Biochemist: A helical glutamate stands out at this site on a gammaproteobacterial adenosylmethionine decarboxylase, since all three CDRs of the starting nanobody touch it.

The target is: MSTRSSNRRHAALAGRHLLIECFGGHADLDAETLESLLRASAAAGGATVLSCHLHGFGAGRGVTGVALLAESHITVHTWPERGYAAFDVFMCGNCEARQAATIIEQAVPGATVDIHAVDRPRSGDRP

The starting nanobody is: EVQLLESGGGLVQAGDSLRLSCAASGRTFSLLKMGWFRQAPGKEREFVAAIGPSGSKTYYADSVKGRFTISRDNAKNTVYLQMNSLKPEDTAIYYCAAMTPLVKGDYYDASKYAYWGQGTQVTVSS

In silico complex, binder last:
């Protein structure tokens, strides 16, 4: 048992990864709107966008995409046929990942949004 | 709810330049598709220019191509229309307009725009 497992928590520099489930209109946003959303979310979290790449699969189909950040990434994948969009926000511990998620929530008022947060590396004892 | 406020209009001579600004209030400006339309006295409102949410795609009416440039600054919630080489035929009230984020498609179609400013007068004397 290392000193890390003797009731110590991981340092404040742990990254925060938000898994964001959106049910509703986010699934219908087009690629150019989703690009601007990823960029706005990154800015709200205090992150720097290095590049942004999105691919639309055609009319009535989804979009997949990523904003590459100096601080990690934000991704999206949408399924219009299911009314579902999955975002993830992964940012270093100095960023405000929750602020990025707020921008995503506000993009479609009335959508149902569920967020699961994971610290990376995970805190707690090693197996 | 989005509110739009145009500024920068005025009286100029043919050949002059003007820059119009459209300040937007409300959330999610960076998600809005934005356009400029104009209406001369006794005429229907006509499309002038439009710009996608990130600013990467722009669209122009044939009558203004090469003379007008649309741009946006998402950090300042502002859309601009730089109008060069103005002609008396450009005399009109210029309106800023926005689509909601879920609207897809035809930037030229005024019926796709949900939000409209009150307009700013541009008068070009010969």
């Amino acid at each position: 048992m290392s000193t890390r497992s003797s009731n110590r928590r991981h340092a404040a520099l742990a990254g925060r990864h938000l898994l964001i489930e959106c049910f509703g209109g986010h699934a219908d946003l087009d690629a150019e709107t989703l690009e601007s959303l990823l960029r706005a979310s990154a800015a709200a979290g205090g992150a720097t966008v290095l590049s942004c790449h999105l691919h639309g699969f055609g009319a009535g189909r989804g979009v997949t995409g990523v904003a590459l950040l100096a601080e990690s990434h934000i991704t999206v994948h949408t399924w219009p046929e299911r009314g579902y969009a999955a975002f993830d926000v992964f940012m270093c511990g100095n960023c405000e990942a929750r602020q990025a998620a707020t921008i995503i929530e506000q993009a479609v008022p009335g959508a149902t949004v569920d967020i699961h947060a994971v610290d990376r590396p995970r805190s707690g004892d090693r197996p | 709810e989005v509110q739009l406020l145009e500024s920068g209009g005025g009286l100029v001579q043919a050949g002059d330049s003007l820059r119009l600004s459209c300040a937007a209030s409300g959330r999610t400006f960076s998600l809005l598709k934005m356009g400029w339309f104009r209406q001369a006295p006794g005429k229907e409102r006509e499309f002038v220019a439009a710009i996608g949410p990130s600013g990467s795609k722009t669209y122009y009416a044939d009558s203004v191509k090469g003379r007008f440039t649309i741009s946006r600054d998402n950090a300042k919630n502002t859309v601009y229309l730089q109008m060069n080489s103005l002609k008396p035929e450009d005399t009109a009230i210029y309106y800023c307009a926005a689509m909601t984020p879920l609207v897809k498609g035809d930037y030229y179609d005024a019926s796709k725009y949900a939000y409209w400013g009150q307009g700013t007068q541009v008068t070009v004397s010969s």

With each chain numbered sequentially, how do they meet?

Structural biologist: That glutamate is target E32, contacted by binder K33, P53 and Y107. Nearby, binder L31 rests against target T33, S36, L37 and A107. All the structures and outcomes here are model predictions, untested by experiment.

Biochemist: What does R27H+S30G+P101I do to the binder?

Structural biologist: It gives a predicted loss. In CDR3, I101 packs against target T33, but in CDR1, H27 loses a light touch on target Q106 and G30 loses the backbone hydrogen bond to target S36. The pose shifts and, despite some new packing, binder K33 loses its salt bridge with target D30. The starting sequence remains the working design.

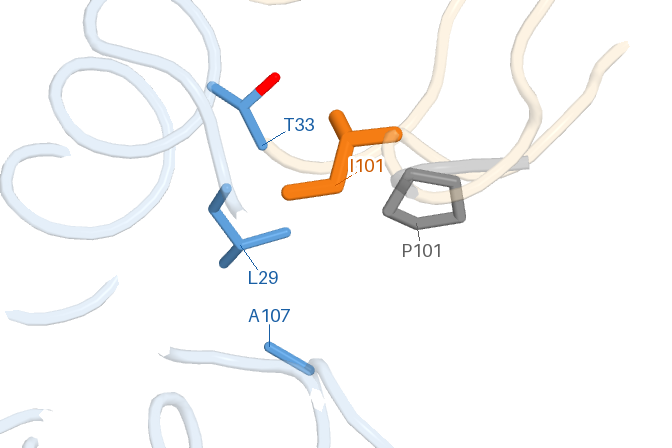
P101I beside target L29, T33 and A107, with the old side chain gray, the new one orange and target residues blue. These views use one predicted model apiece and draw its polar contacts as dashes; the text counts only contacts that most of the models share.

Biochemist: And P53E+Y107K?

Structural biologist: The modelled interface deteriorates sharply. P53 in CDR2 normally lies against target E32 and T33, while Y107 in CDR3 hydrogen-bonds to that glutamate. The variant cannot be placed reliably, so repulsion between the new carboxylate and target E32 is only an inference.

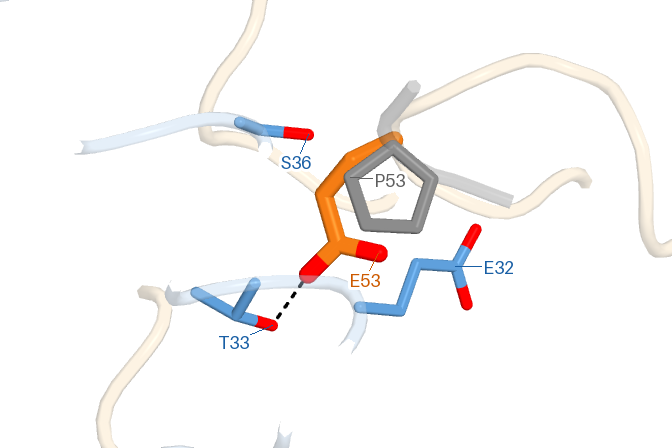
P53E with target E32, T33 and S36.

Biochemist: How does L31A+K104R fare?

Structural biologist: It is a poorer predicted binder. Of the leucine's CDR1 contacts, alanine keeps only target L37, probably because it is too short to cover the patch. In CDR3, R104 merely grazes target D28, whose backbone the lysine hydrogen-bonds. Either loss could matter, despite new contacts elsewhere.

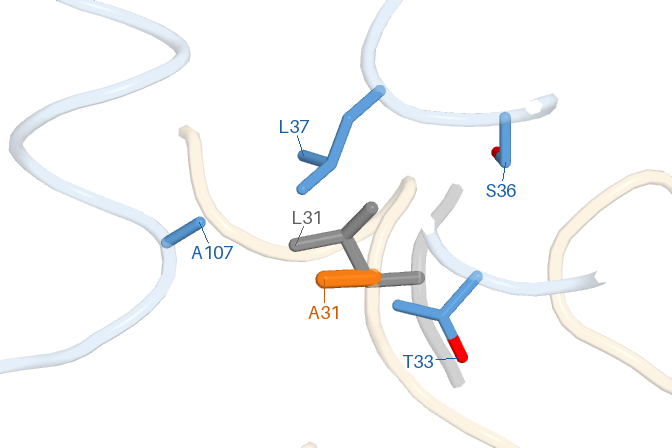
L31A with target T33, S36, L37 and A107.

Biochemist: What about L31Q+P53R?

Structural biologist: That is computed to be very unfavorable, and no dependable pose emerges. Glutamine would bring a polar amide to target L37 and A107, and arginine may crowd the spot where proline meets target E32 and T33.

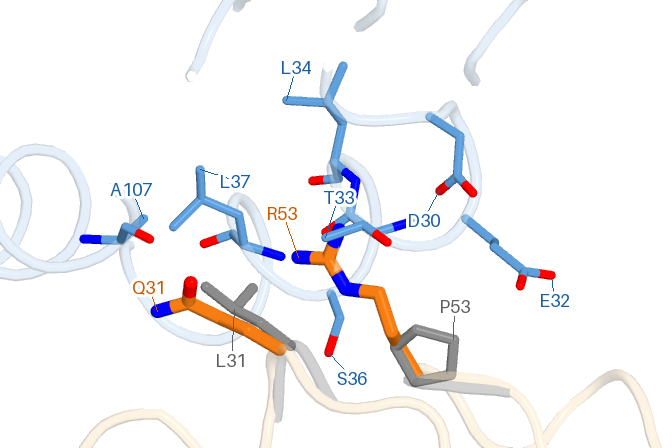
L31Q+P53R laid onto the earlier design's pose, with target E32, T33, L37 and A107.

Biochemist: And S54T+D106K?

Structural biologist: The modelled interface improves. In CDR2, S54 only brushes target E35 and S36, whereas T54 packs against both and against target E32, hydrogen-bonding to the latter through backbone and side chain. Threonine's added methyl plausibly supplies packing while preserving a hydroxyl. Binder K57 also gains contact with target E32, while K33 and Y107 lose theirs. CDR3 position 106 makes no lasting contact either way, but could still contribute. Both substitutions enter the working design.

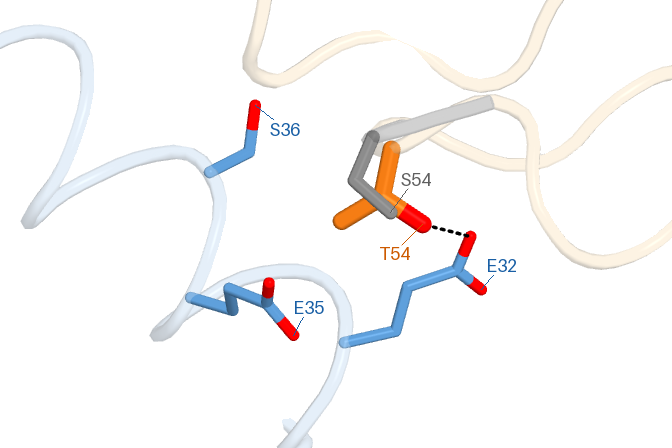
S54T with target E32, E35 and S36.

Biochemist: What happens with R27A+L31M+G55F?

Structural biologist: A large predicted loss, with no trustworthy placement. Binder R27 and G55 only skim target Q106 and E32, respectively, while L31 packs around target L37. Flexible methionine may fit less well there, or phenylalanine may strain CDR2.

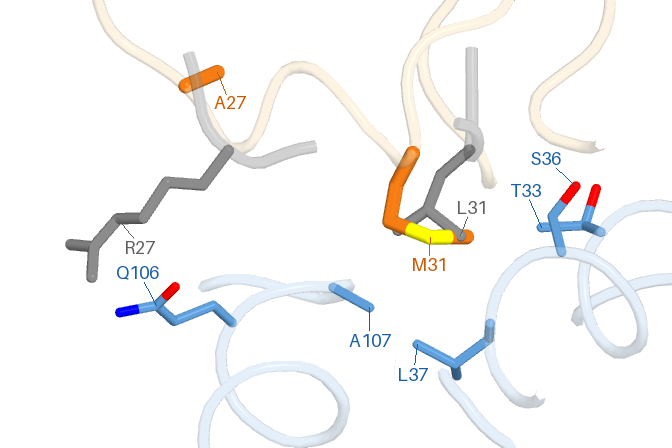
R27A+L31M with target T33, L37, Q106 and A107.

Biochemist: And R27G+P53I+L102F?

Structural biologist: It is predicted to be very harmful, and the pose is uncertain. L102 in CDR3 normally nestles against target G25, D28 and L29, where an aromatic ring might not fit. Losing the proline beside target E32, or the arginine near target Q106, could also be responsible.

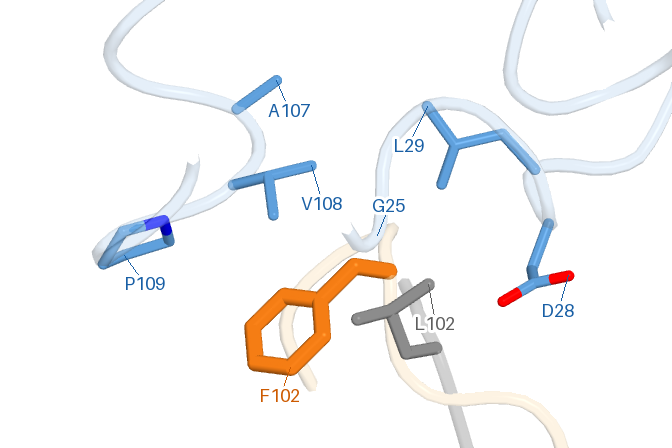
L102F with target G25, D28 and L29.

Biochemist: How about L31Y+G55D?

Structural biologist: It is a much poorer predicted binder, without a reliable pose. Tyrosine may be too bulky for leucine's place against target L37 and A107, and aspartate would put negative charge near target E32.

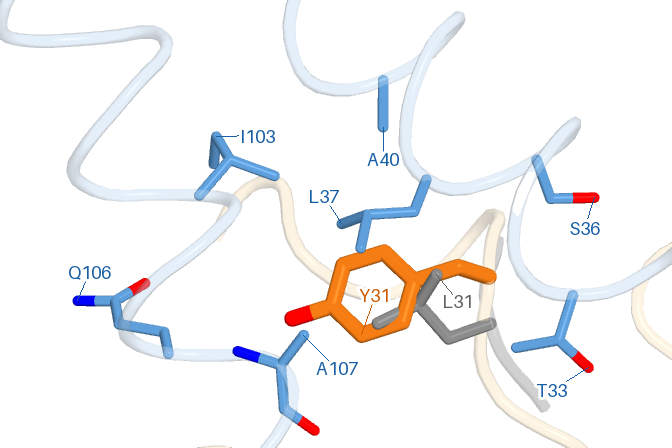
L31Y with target T33, S36, L37 and A107.

Biochemist: What does S56R+D109E do?

Structural biologist: It is computed to be favorable. S56 in CDR2 only grazes target E32, whereas the longer, positively charged R56 forms a salt bridge with target E35. That is the likelier explanation, since CDR3 position 109 has no stable contact before or after. The working design takes both substitutions.

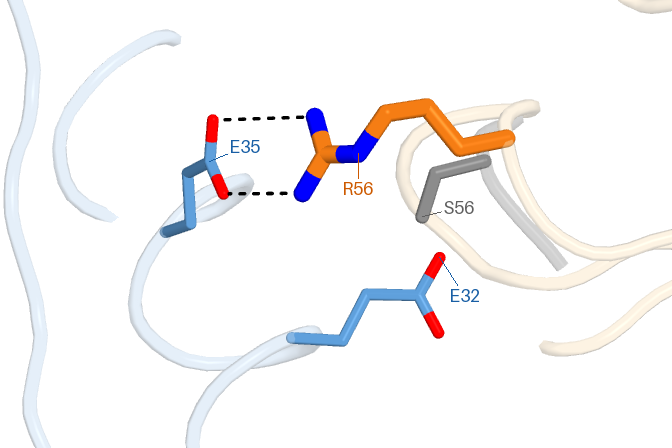
S56R with target E32 and E35.

Biochemist: And L32H+V103F+A114P?

Structural biologist: A predicted gain, so all three are carried forward. Neither the old nor the new residues, at 32 in CDR1 and 103 and 114 in CDR3, touch the target consistently. The contacts don't explain this result, though an effect on loop shape is conceivable.

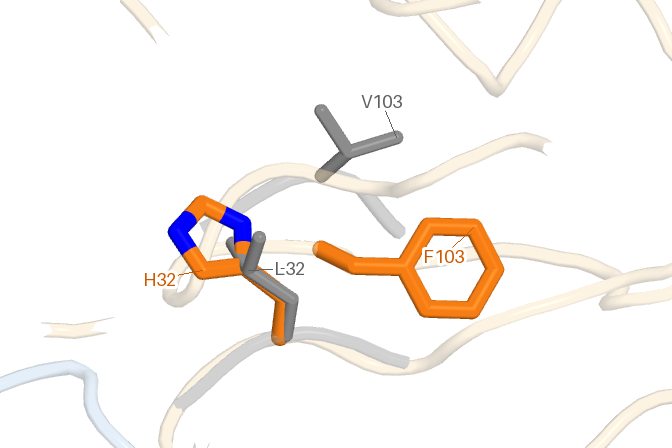
L32H+V103F, with no target residue close enough to be drawn.

Biochemist: What about P53L+P101A?

Structural biologist: The modelled interface deteriorates badly, leaving no credible pose. In the working design, P53 packs against target E32 and T33 and has a backbone hydrogen bond to target S36, while P101 skims target L29, T33 and A107. Proline restricts the backbone, so replacing both may loosen the loops.

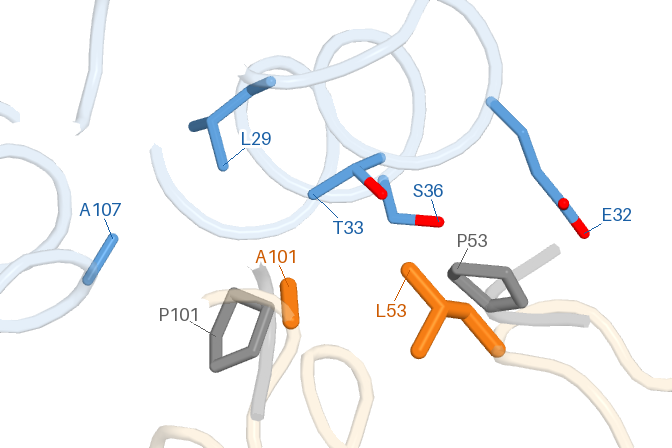
P53L+P101A with target L29, E32, T33, S36 and A107.

Biochemist: How does R27Q+T54Y come out?

Structural biologist: As a large predicted loss. R27 by now hydrogen-bonds to target Q99 and lies against target I103; glutamine bonds to target Q106 instead. Y54 reaches target R39 but gives up threonine's hydrogen bonds to target E32, and binder P53 loses its bond to target S36. The new contacts apparently do not compensate.

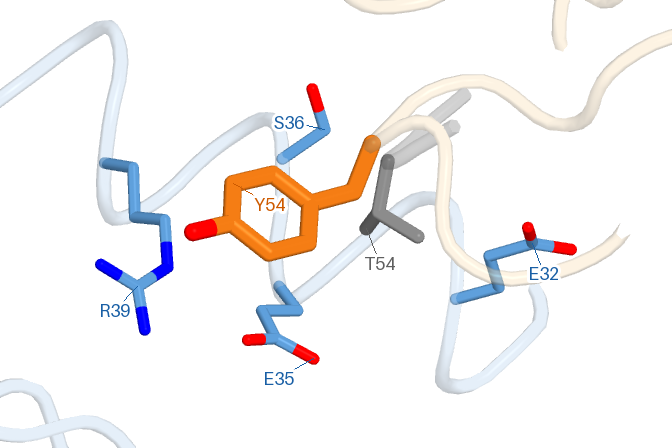
T54Y with target E32, E35, S36 and R39.

Biochemist: And L31M+P101E?

Structural biologist: It is predicted to be strongly harmful, and its position on the target is unresolved. Methionine replaces the branched leucine against target S36, L37 and A107, while glutamate replaces a lightly touching proline and may be repelled by target D30. Neither effect is isolated.

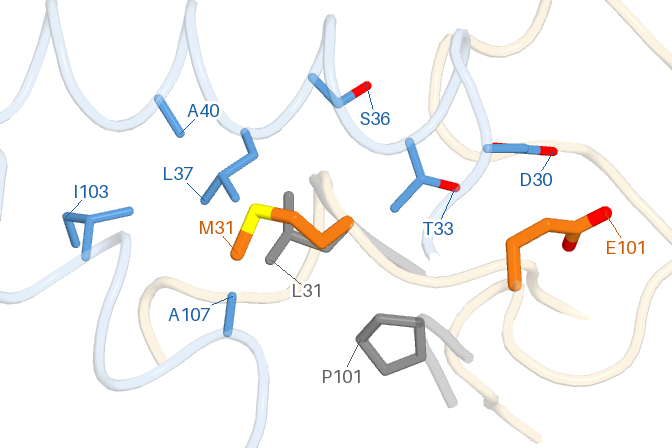
L31M+P101E with target D30, S36, L37 and A107.

Biochemist: What happens with G52R+T54A?

Structural biologist: It is computed to be highly unfavorable. Where G52 in CDR2 only brushes target E32, arginine forms salt bridges with target D30 and E32. But A54 loses the side-chain hydrogen bond to target E32 and the packing against target E35, and binder P53 loses its bond to target S36. Charge pairing seems unable to replace that close fit, or arginine may itself distort the loop.

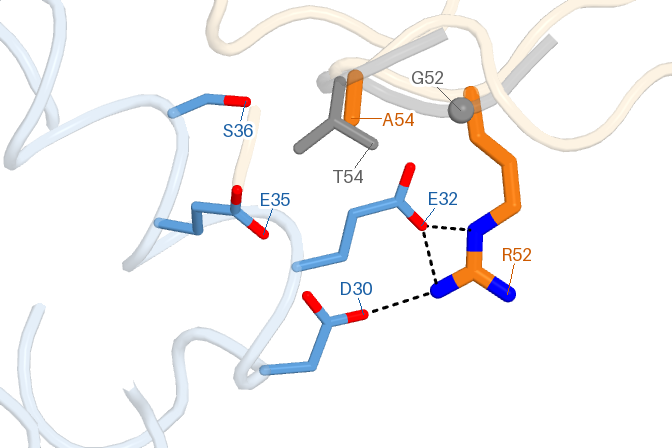
G52R+T54A with target D30, E32, E35 and S36.

Biochemist: And L31I+P53L+T54K?

Structural biologist: It is a far poorer predicted binder. I31 and L53 keep their predecessors' packing partners, but binder positions 30 and 53 lose their backbone hydrogen bonds to target S36. K54 trades threonine's bonds to target E32 for a salt bridge with target E35, while binder R56 loses its own, perhaps through competition.

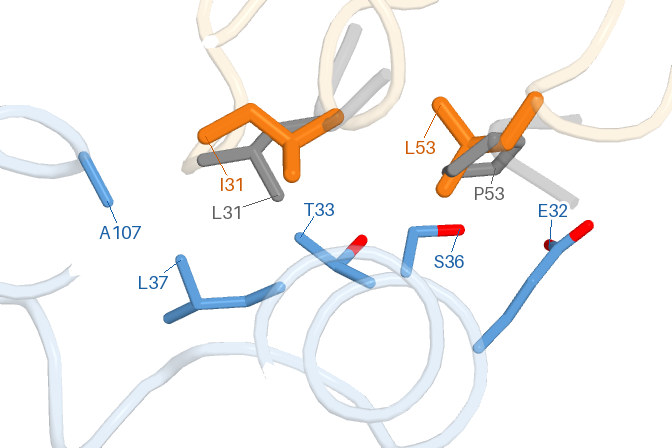
L31I+P53L with target E32, T33, S36, L37 and A107.

Biochemist: What about T28I+S30N+K57L?

Structural biologist: The predicted loss is large. Each position keeps its contact, with target Q106, S36 and E32 respectively, and only binder R27's packing against target I103 disappears. The contacts hardly explain so big a drop, though removing lysine's charge beside target E32 may contribute.

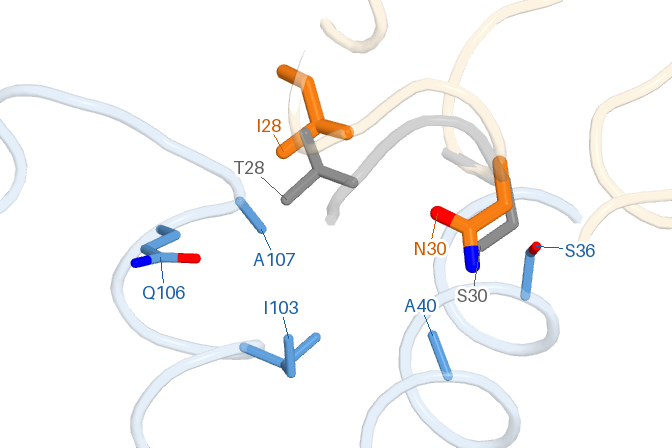
T28I+S30N with target S36, I103 and Q106.

Biochemist: Which design comes out best overall?

Structural biologist: The one carrying L32H+S54T+S56R+V103F+D106K+D109E+A114P. It is a far better predicted binder than the start, with a confidently modelled interface.

Its sequence is: EVQLLESGGGLVQAGDSLRLSCAASGRTFSLHKMGWFRQAPGKEREFVAAIGPTGRKTYYADSVKGRFTISRDNAKNTVYLQMNSLKPEDTAIYYCAAMTPLFKGKYYEASKYPYWGQGTQVTVSS

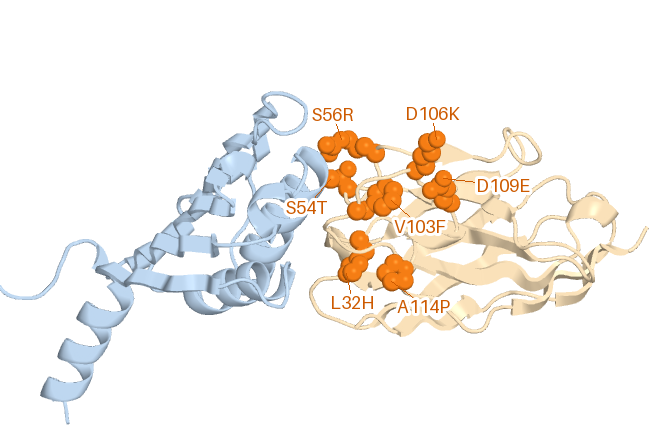
The whole final complex, with the target pale blue, the binder pale orange and side chains that differ from the start as orange spheres.

Biochemist: So what does this target want from a binder?

Structural biologist: The predictions favor a close fit around its acidic stretch: compact proline at binder position 53, threonine at 54 hydrogen-bonding to target E32, and positive side chains at 33, 56 and 57 facing target D30, E35 and E32. They also favor leucine at 31 against target L37 and A107, and retain leucine at 102 against target G25, D28 and L29. Binder R27, T28 and S30 extend the interface to target Q99, I103, Q106 and S36.

They argue against acidic residues near target D30 and E32, swapping binder L31, P53 or P101, and gaining salt bridges at the expense of T54's hydrogen bonds. Because the substitutions come in groups, each single-position preference remains an inference.